The starting design is a 66-residue minibinder that lays one strand alongside a strand of its target, the putative alkaline shock family protein YloU from Nonomuraea, while the following loop and helix settle around the start of a target helix. Nothing here is measured experimentally; the structures and binding effects are all computational predictions.

Target sequence: MTLPAHGVLIPAQRIPAEQRGRTRIEDRVVSSIALQAANEVEQVREVLHRRSPAARVDGDLTTIRVDVALDYPAPVRTIASEIRNHVARRVLELTGLEVAQVDVRVTSLEVRS

Starting binder: GVRLKVRKNPEGNPLLYFYNKEDQFIVKIDDEGAIEIADYSTEEQTEEAIGIGRAYLAKWYAEQAQ

Here is the predicted structure of the unmutated complex.
């Protein structure tokens, strides 16, 4: 049994352009999907728009970084994990792109009023 | 607990790295207070790190203003 955790990147097999329709999806489209998906998580108060795009599509690899403000007190680690998983799933569902990494940055913790 | 390592960004402002007892990175807090959290951290470790880091930054920036 291997003990170290491995963040193994398992990219989807490449699919020819004609099979998938449009093969190049712009970073800004993927970014829009990622930001919307992050906003769908219950305890996310605000998804902040970064100056740089949230998503970068590089060949068959997609990486995503989202900045969020969370309602607090709340289970911050659990919410961050939920954001990561939901964003990756929604991007895959809507674009077919496998997401190699989702980085969630919590820029503020806001007391709920 | 958690163990804090303080580093400096190129501007001389603190970057806070928190580790568990196995020396695995669990939380980073940047000089603006933004938080990144590893999946394998626990809620307790995360809350402890957030509390320590926010207090550290508040004190550090207050001292710079004086």

In the binder's fourth strand, I35 pairs backbone to backbone with target V106, A34 and E36 rest against target T107 and R105, and I37 meets target V76 and R77. Binder D30 and D39 form salt bridges with target R105 and R84, respectively. From the binder's helix, E43 engages target P75 through T78, and I50 leans on target V76 and L109.

The first mutant, S41A, changes a loop serine whose backbone hydrogen-bonds to target R77. Against the target, it is predicted to perform worse than the parent sequence, the best design so far and for now the starting one. The mutant cannot be placed reliably on the target. Alanine has the same backbone groups, so the serine hydroxyl may matter for shaping the loop.

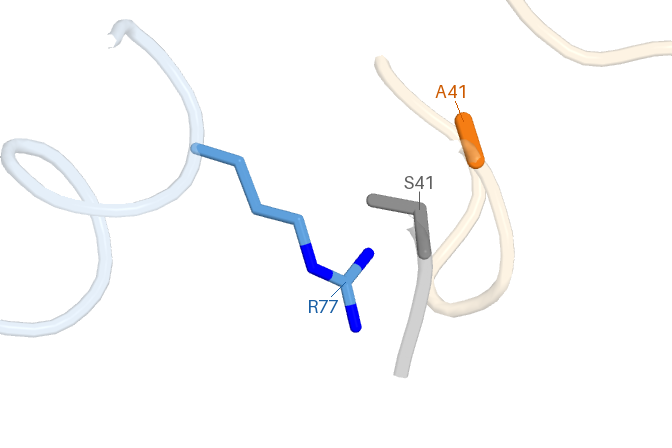
S41A beside target R77, with the old side chain in gray, the new one in orange and target residues in blue. Only one of the repeated predictions is pictured each time, with dashes for its possible hydrogen bonds; the text follows the consensus of the predictions, so the two can differ.

A34T puts a branched side chain on the strand where alanine rests against target T107. We'd expect binding to be weaker than the parent sequence's. No dependable binding arrangement emerges, but a plausible reading is that the paired strands leave little room beyond a methyl group.

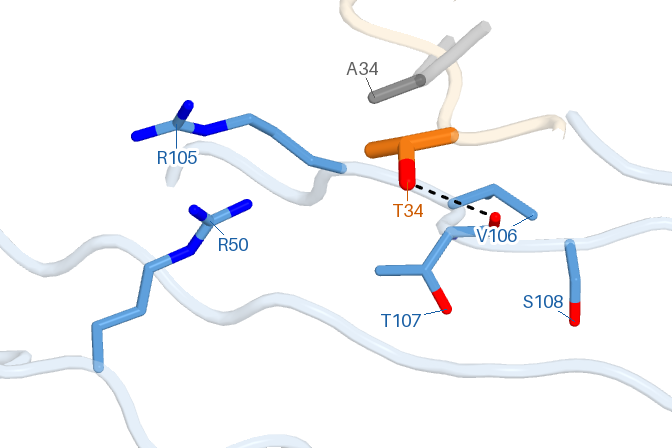
A34T with target R50, R105, V106, T107 and S108.

T46V swaps a hydroxyl for a methyl on a helix residue lying against target R77. Computed binding is essentially unaltered, and the parent sequence stays. Valine keeps the R77 contact, suggesting that the shape the two residues share matters more than the hydroxyl.

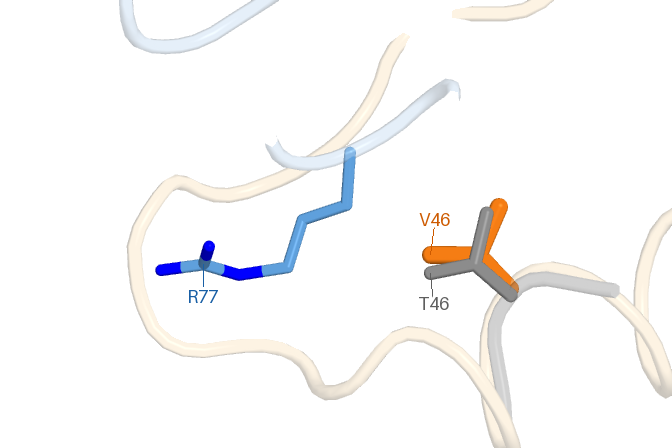
T46V next to target R77.

E47Y replaces a helix glutamate that only grazes target Y72 and A74. This mutant is expected to surpass the parent sequence in binding by a wide margin, and it becomes the new parent. The tyrosine nestles against target Y72, V76 and L109 and hydrogen-bonds to the backbone of A74. Elsewhere, binder T46 reaches target V76 and binder R54 bonds to the backbone of target L109, while binder E36 leaves target R105. The ring probably covers a hydrophobic patch that a carboxylate suits poorly.

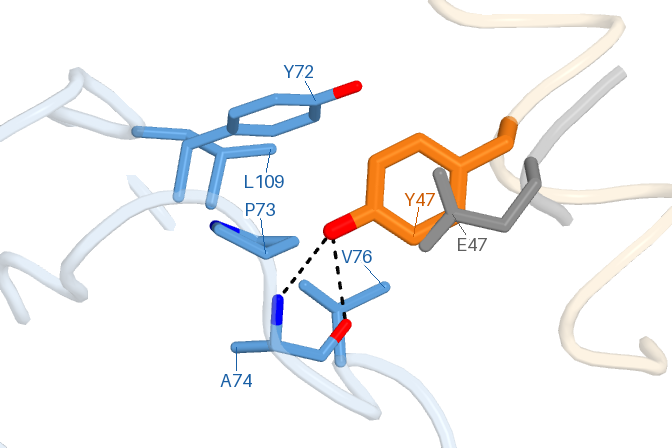
E47Y among target Y72, P73, A74, V76 and L109.

S41Y brings an aromatic ring to the loop position whose backbone bonds to target R77. Predicted binding comes out much weaker than for the parent sequence, with no convincing placement on the target. Since alanine also loses ground, bulk alone is an unlikely explanation; the turn into the helix may need a small polar residue.

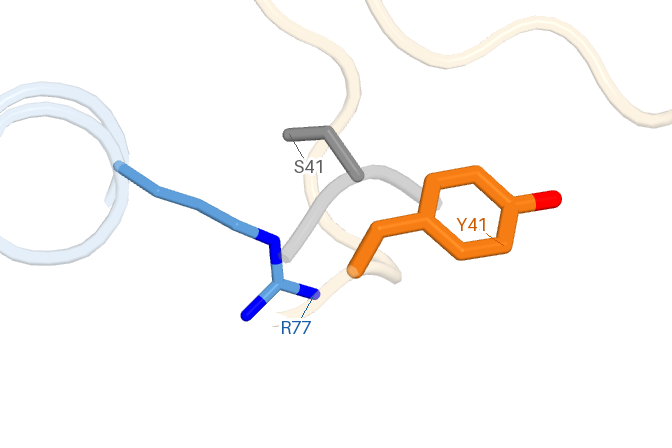
S41Y beside target R77.

R54E reverses the charge of the helix arginine that bonds to the backbone of target L109. In the model, it performs on par with the parent sequence and is not kept. The glutamate finds no lasting partner, but binder E36, D39 and S41 gain contacts with target R105, S81 and R77, respectively. Either these compensate or the arginine's bond is worth little.

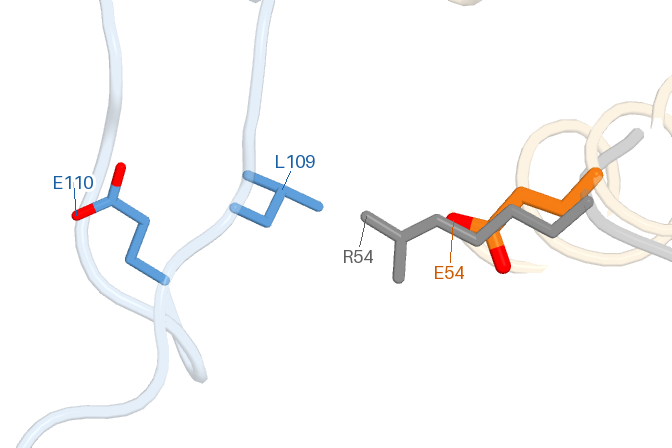
R54E with target L109 and E110.

A34F sets a large ring in place of the methyl touching target T107. We'd expect far weaker binding than the parent sequence's. The complex is too uncertain to read contacts from, though the result fits the crowding suggested by threonine.

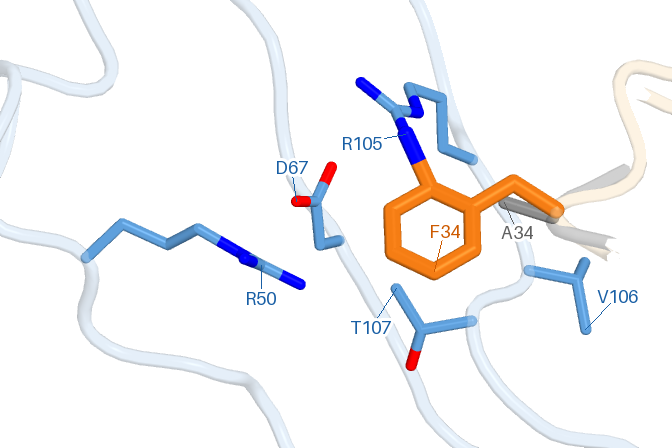
A34F with target R50, D67, R105, V106 and T107.

E43A trims a glutamate that lies against target P75 and R77 and hydrogen-bonds to the backbone of V76, R77 and T78, as well as to the T78 side chain. The computed result is much weaker binding, and the binder has no well-defined seat. The first turn of a helix exposes backbone NH groups and carries a partial positive charge, so the glutamate probably caps the target helix, which alanine cannot do.

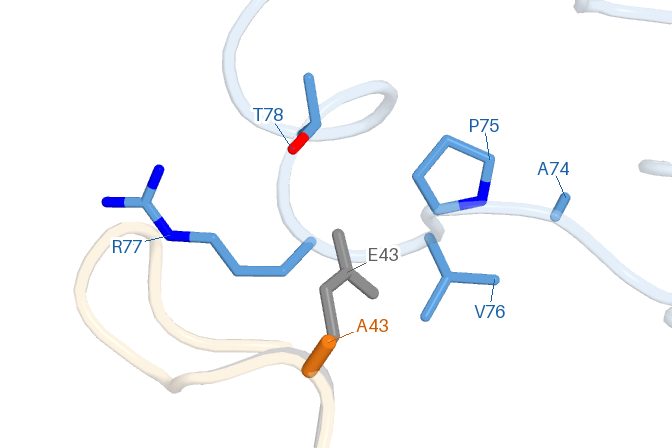
E43A, with the mutant laid onto the earlier design's pose, beside target A74, P75, V76, R77 and T78.

I37Y enlarges a strand residue that contacts target V76 and R77 and bonds through its backbone to target R84. The mutant is expected to fall far short of the parent sequence in binding. Its position on the target is unresolved; tyrosine is probably too large to let the strand lie close.

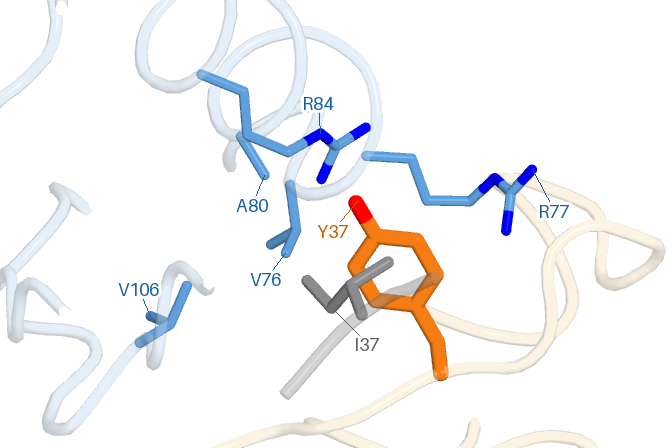
I37Y among target V76, R77, A80, R84 and V106.

D30N neutralizes the aspartate in the binder's third strand that forms a salt bridge with target R105. Modelled binding comes out about equal to the parent sequence's, so aspartate stays. Asparagine merely brushes R105, which implies that the bridge adds little, as is common where water competes for the charges.

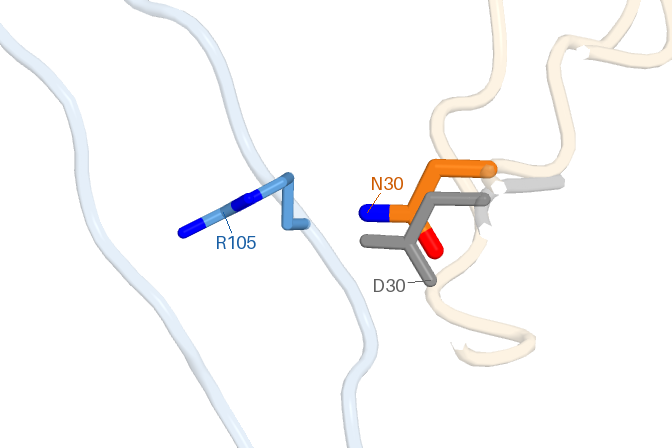
D30N next to target R105.

I35W places the largest side chain on the residue whose backbone pairs with target V106. Against the target, it is predicted to perform far worse than the parent sequence. Yet tryptophan keeps the pairing and touches target V76, V106 and L109, while binder E32 gains salt bridges to target R50 and R105, and binder A34 meets R105. However, the hydrogen bonds from binder E43 to the target T78 side chain and from binder R54 to target L109 disappear. The ring may wedge the binder out of position, so more contacts need not mean a better fit.

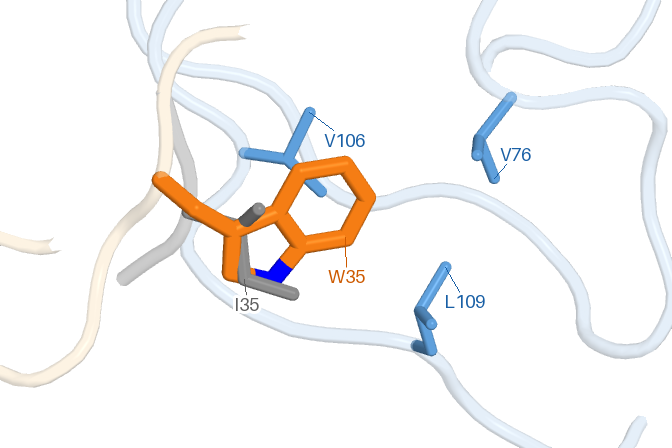
I35W with target V76, V106 and L109.

D39Y replaces the loop aspartate that pairs with target R84 and bonds through its backbone to target R77. We'd expect binding to be much weaker than the parent sequence's. There is no trustworthy geometry to inspect, but a compact acid presumably suits these arginines better than a bulky neutral ring.

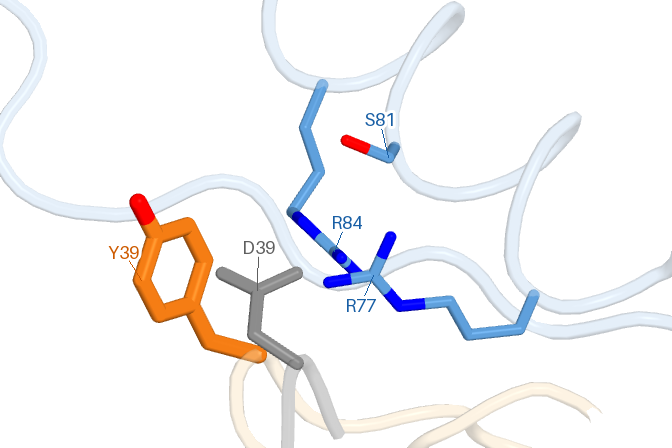
D39Y beside target R77, S81 and R84.

A34E introduces a charge where alanine meets target T107. Computed binding is far weaker, and the binder's placement is uncertain. Although target R105 is nearby as a possible partner, glutamate loses as threonine and phenylalanine do, pointing to size as the shared problem.

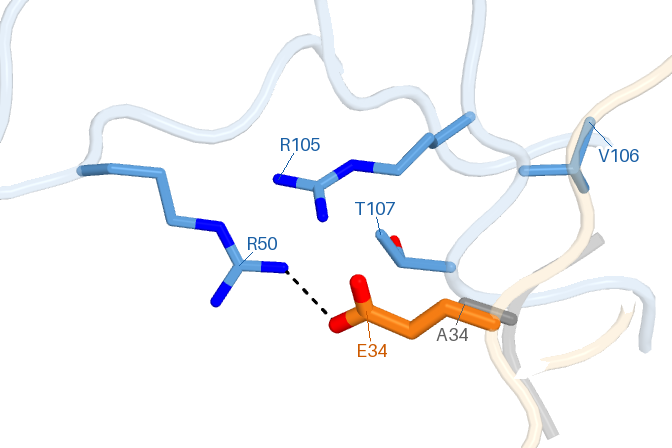
A34E with target R50, R105, V106 and T107.

A38T alters a loop alanine in only glancing contact with target R77 and R84. The mutant is expected to bind far better than the parent sequence, and the substitution is carried forward alongside E47Y. Threonine itself is hardly more engaged, but neighbouring binder D39 gains a salt bridge to target R77 and a hydrogen bond to target S81, and binder E36 returns to target R105. The branched residue may steady the loop. Still, the S81 and R105 contacts also appear with R54E without benefit, so contacts explain this only in part.

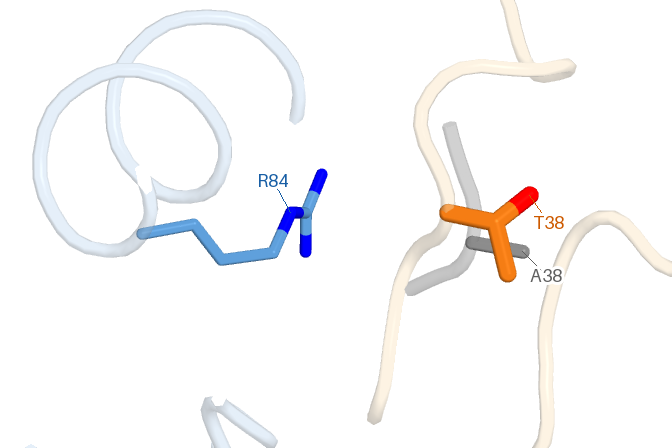
A38T near target R84.

Y47M puts a flexible hydrophobic chain in place of the ring that touches target Y72, V76 and L109 and bonds to the A74 backbone. Predicted binding comes out far weaker than for the parent sequence. Methionine retains only Y72; binder D39 also loses its new bonds, and binder R54 loses a salt bridge with target E110. Hydrophobicity alone seems insufficient, though the contributions of ring and hydroxyl cannot be separated here.

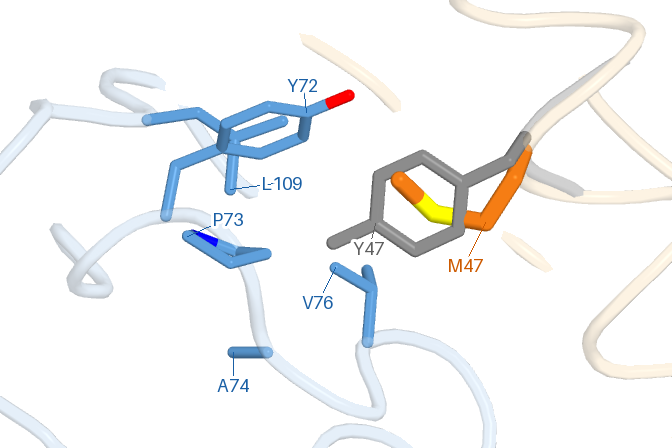
Y47M among target Y72, P73, A74, V76 and L109.

I37V removes one carbon from the strand residue lying against target V76 and R77, its backbone bonded to target R84. In the model, it performs better than the parent sequence and takes its place. Valine keeps the R77 and R84 interactions and gives up V76. No new contact explains the gain, but together with the tyrosine result it suggests a tight space where a smaller branched residue sits more easily.

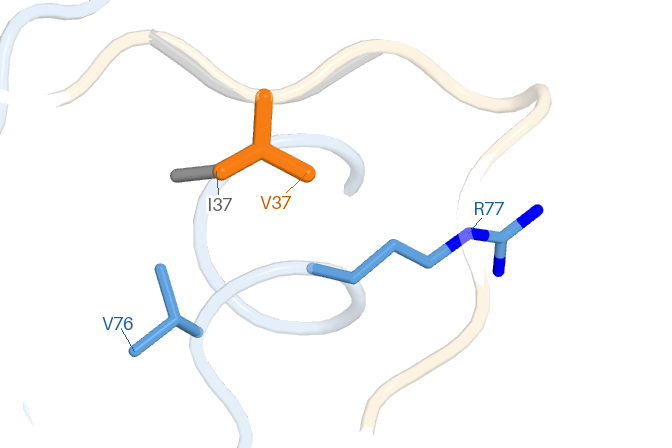
I37V, with the old binder laid onto the new pose, beside target V76 and R77.

F25L changes a binder loop phenylalanine that has no persistent contact with the target. We'd expect binding on par with the parent sequence's, and the substitution is not retained. Leucine is equally unengaged, consistent with a position outside the interface.

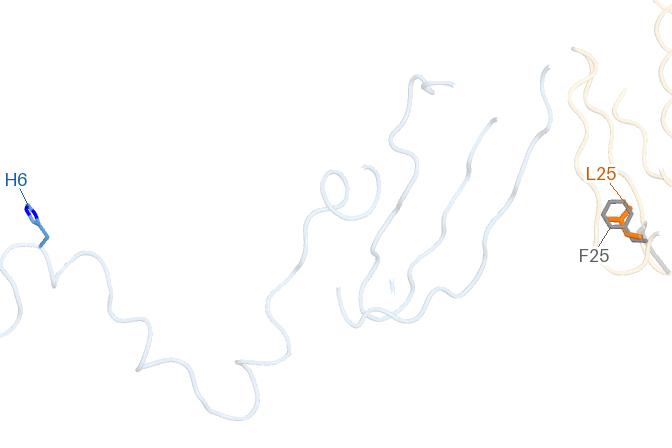
F25L with target H6.

Y40I replaces a tyrosine between binder D39 and S41 that has no regular partner on the target. Computed binding is about the same, so tyrosine remains. Isoleucine makes no lasting contact either, suggesting that even within this loop a side chain can matter little.

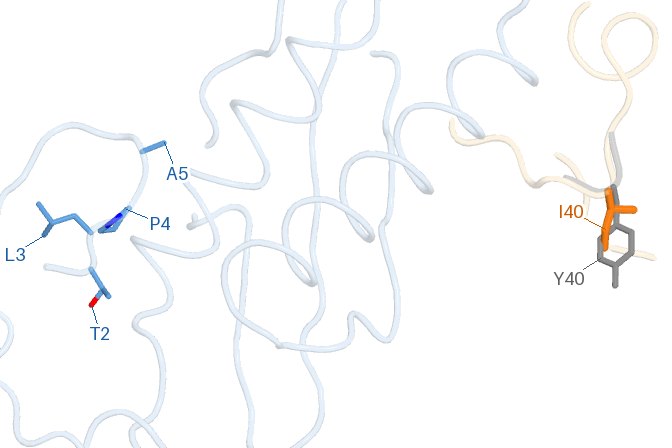
Y40I with target T2, L3, P4 and A5.

The best design of the series carries I37V, A38T and E47Y. It is predicted to bind far better than the starting design, and its interface is modelled with confidence.

Final binder: GVRLKVRKNPEGNPLLYFYNKEDQFIVKIDDEGAIEVTDYSTEEQTYEAIGIGRAYLAKWYAEQAQ

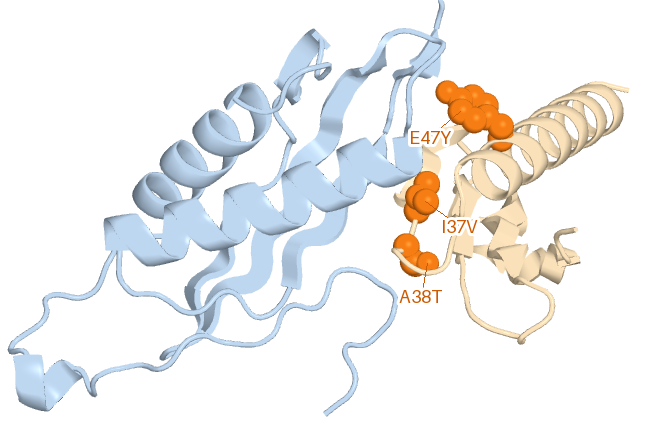
The whole final complex, with the target in pale blue, the binder in pale orange and the side chains that differ from the start as orange spheres.

For this target, the predictions favor a binder that pairs a strand with target V106 and grips the start of the nearby target helix. On the binder's helix, that calls for glutamate at 43 to cap target V76 through T78, and tyrosine at 47 to cover target Y72, V76 and L109 while bonding to the A74 backbone. The binder's loop does best with threonine at 38, aspartate at 39 facing target S81 and R84, and serine at 41. Its strand prefers alanine at 34, isoleucine at 35 and valine at 37.

Binder positions 25, 30, 40, 46 and 54 each tolerate the one substitution tried. What the predictions argue against is enlarging residue 34, putting aromatic bulk at 35, 37, 39 or 41, trimming 41 or 43 to alanine, and giving up the tyrosine at 47.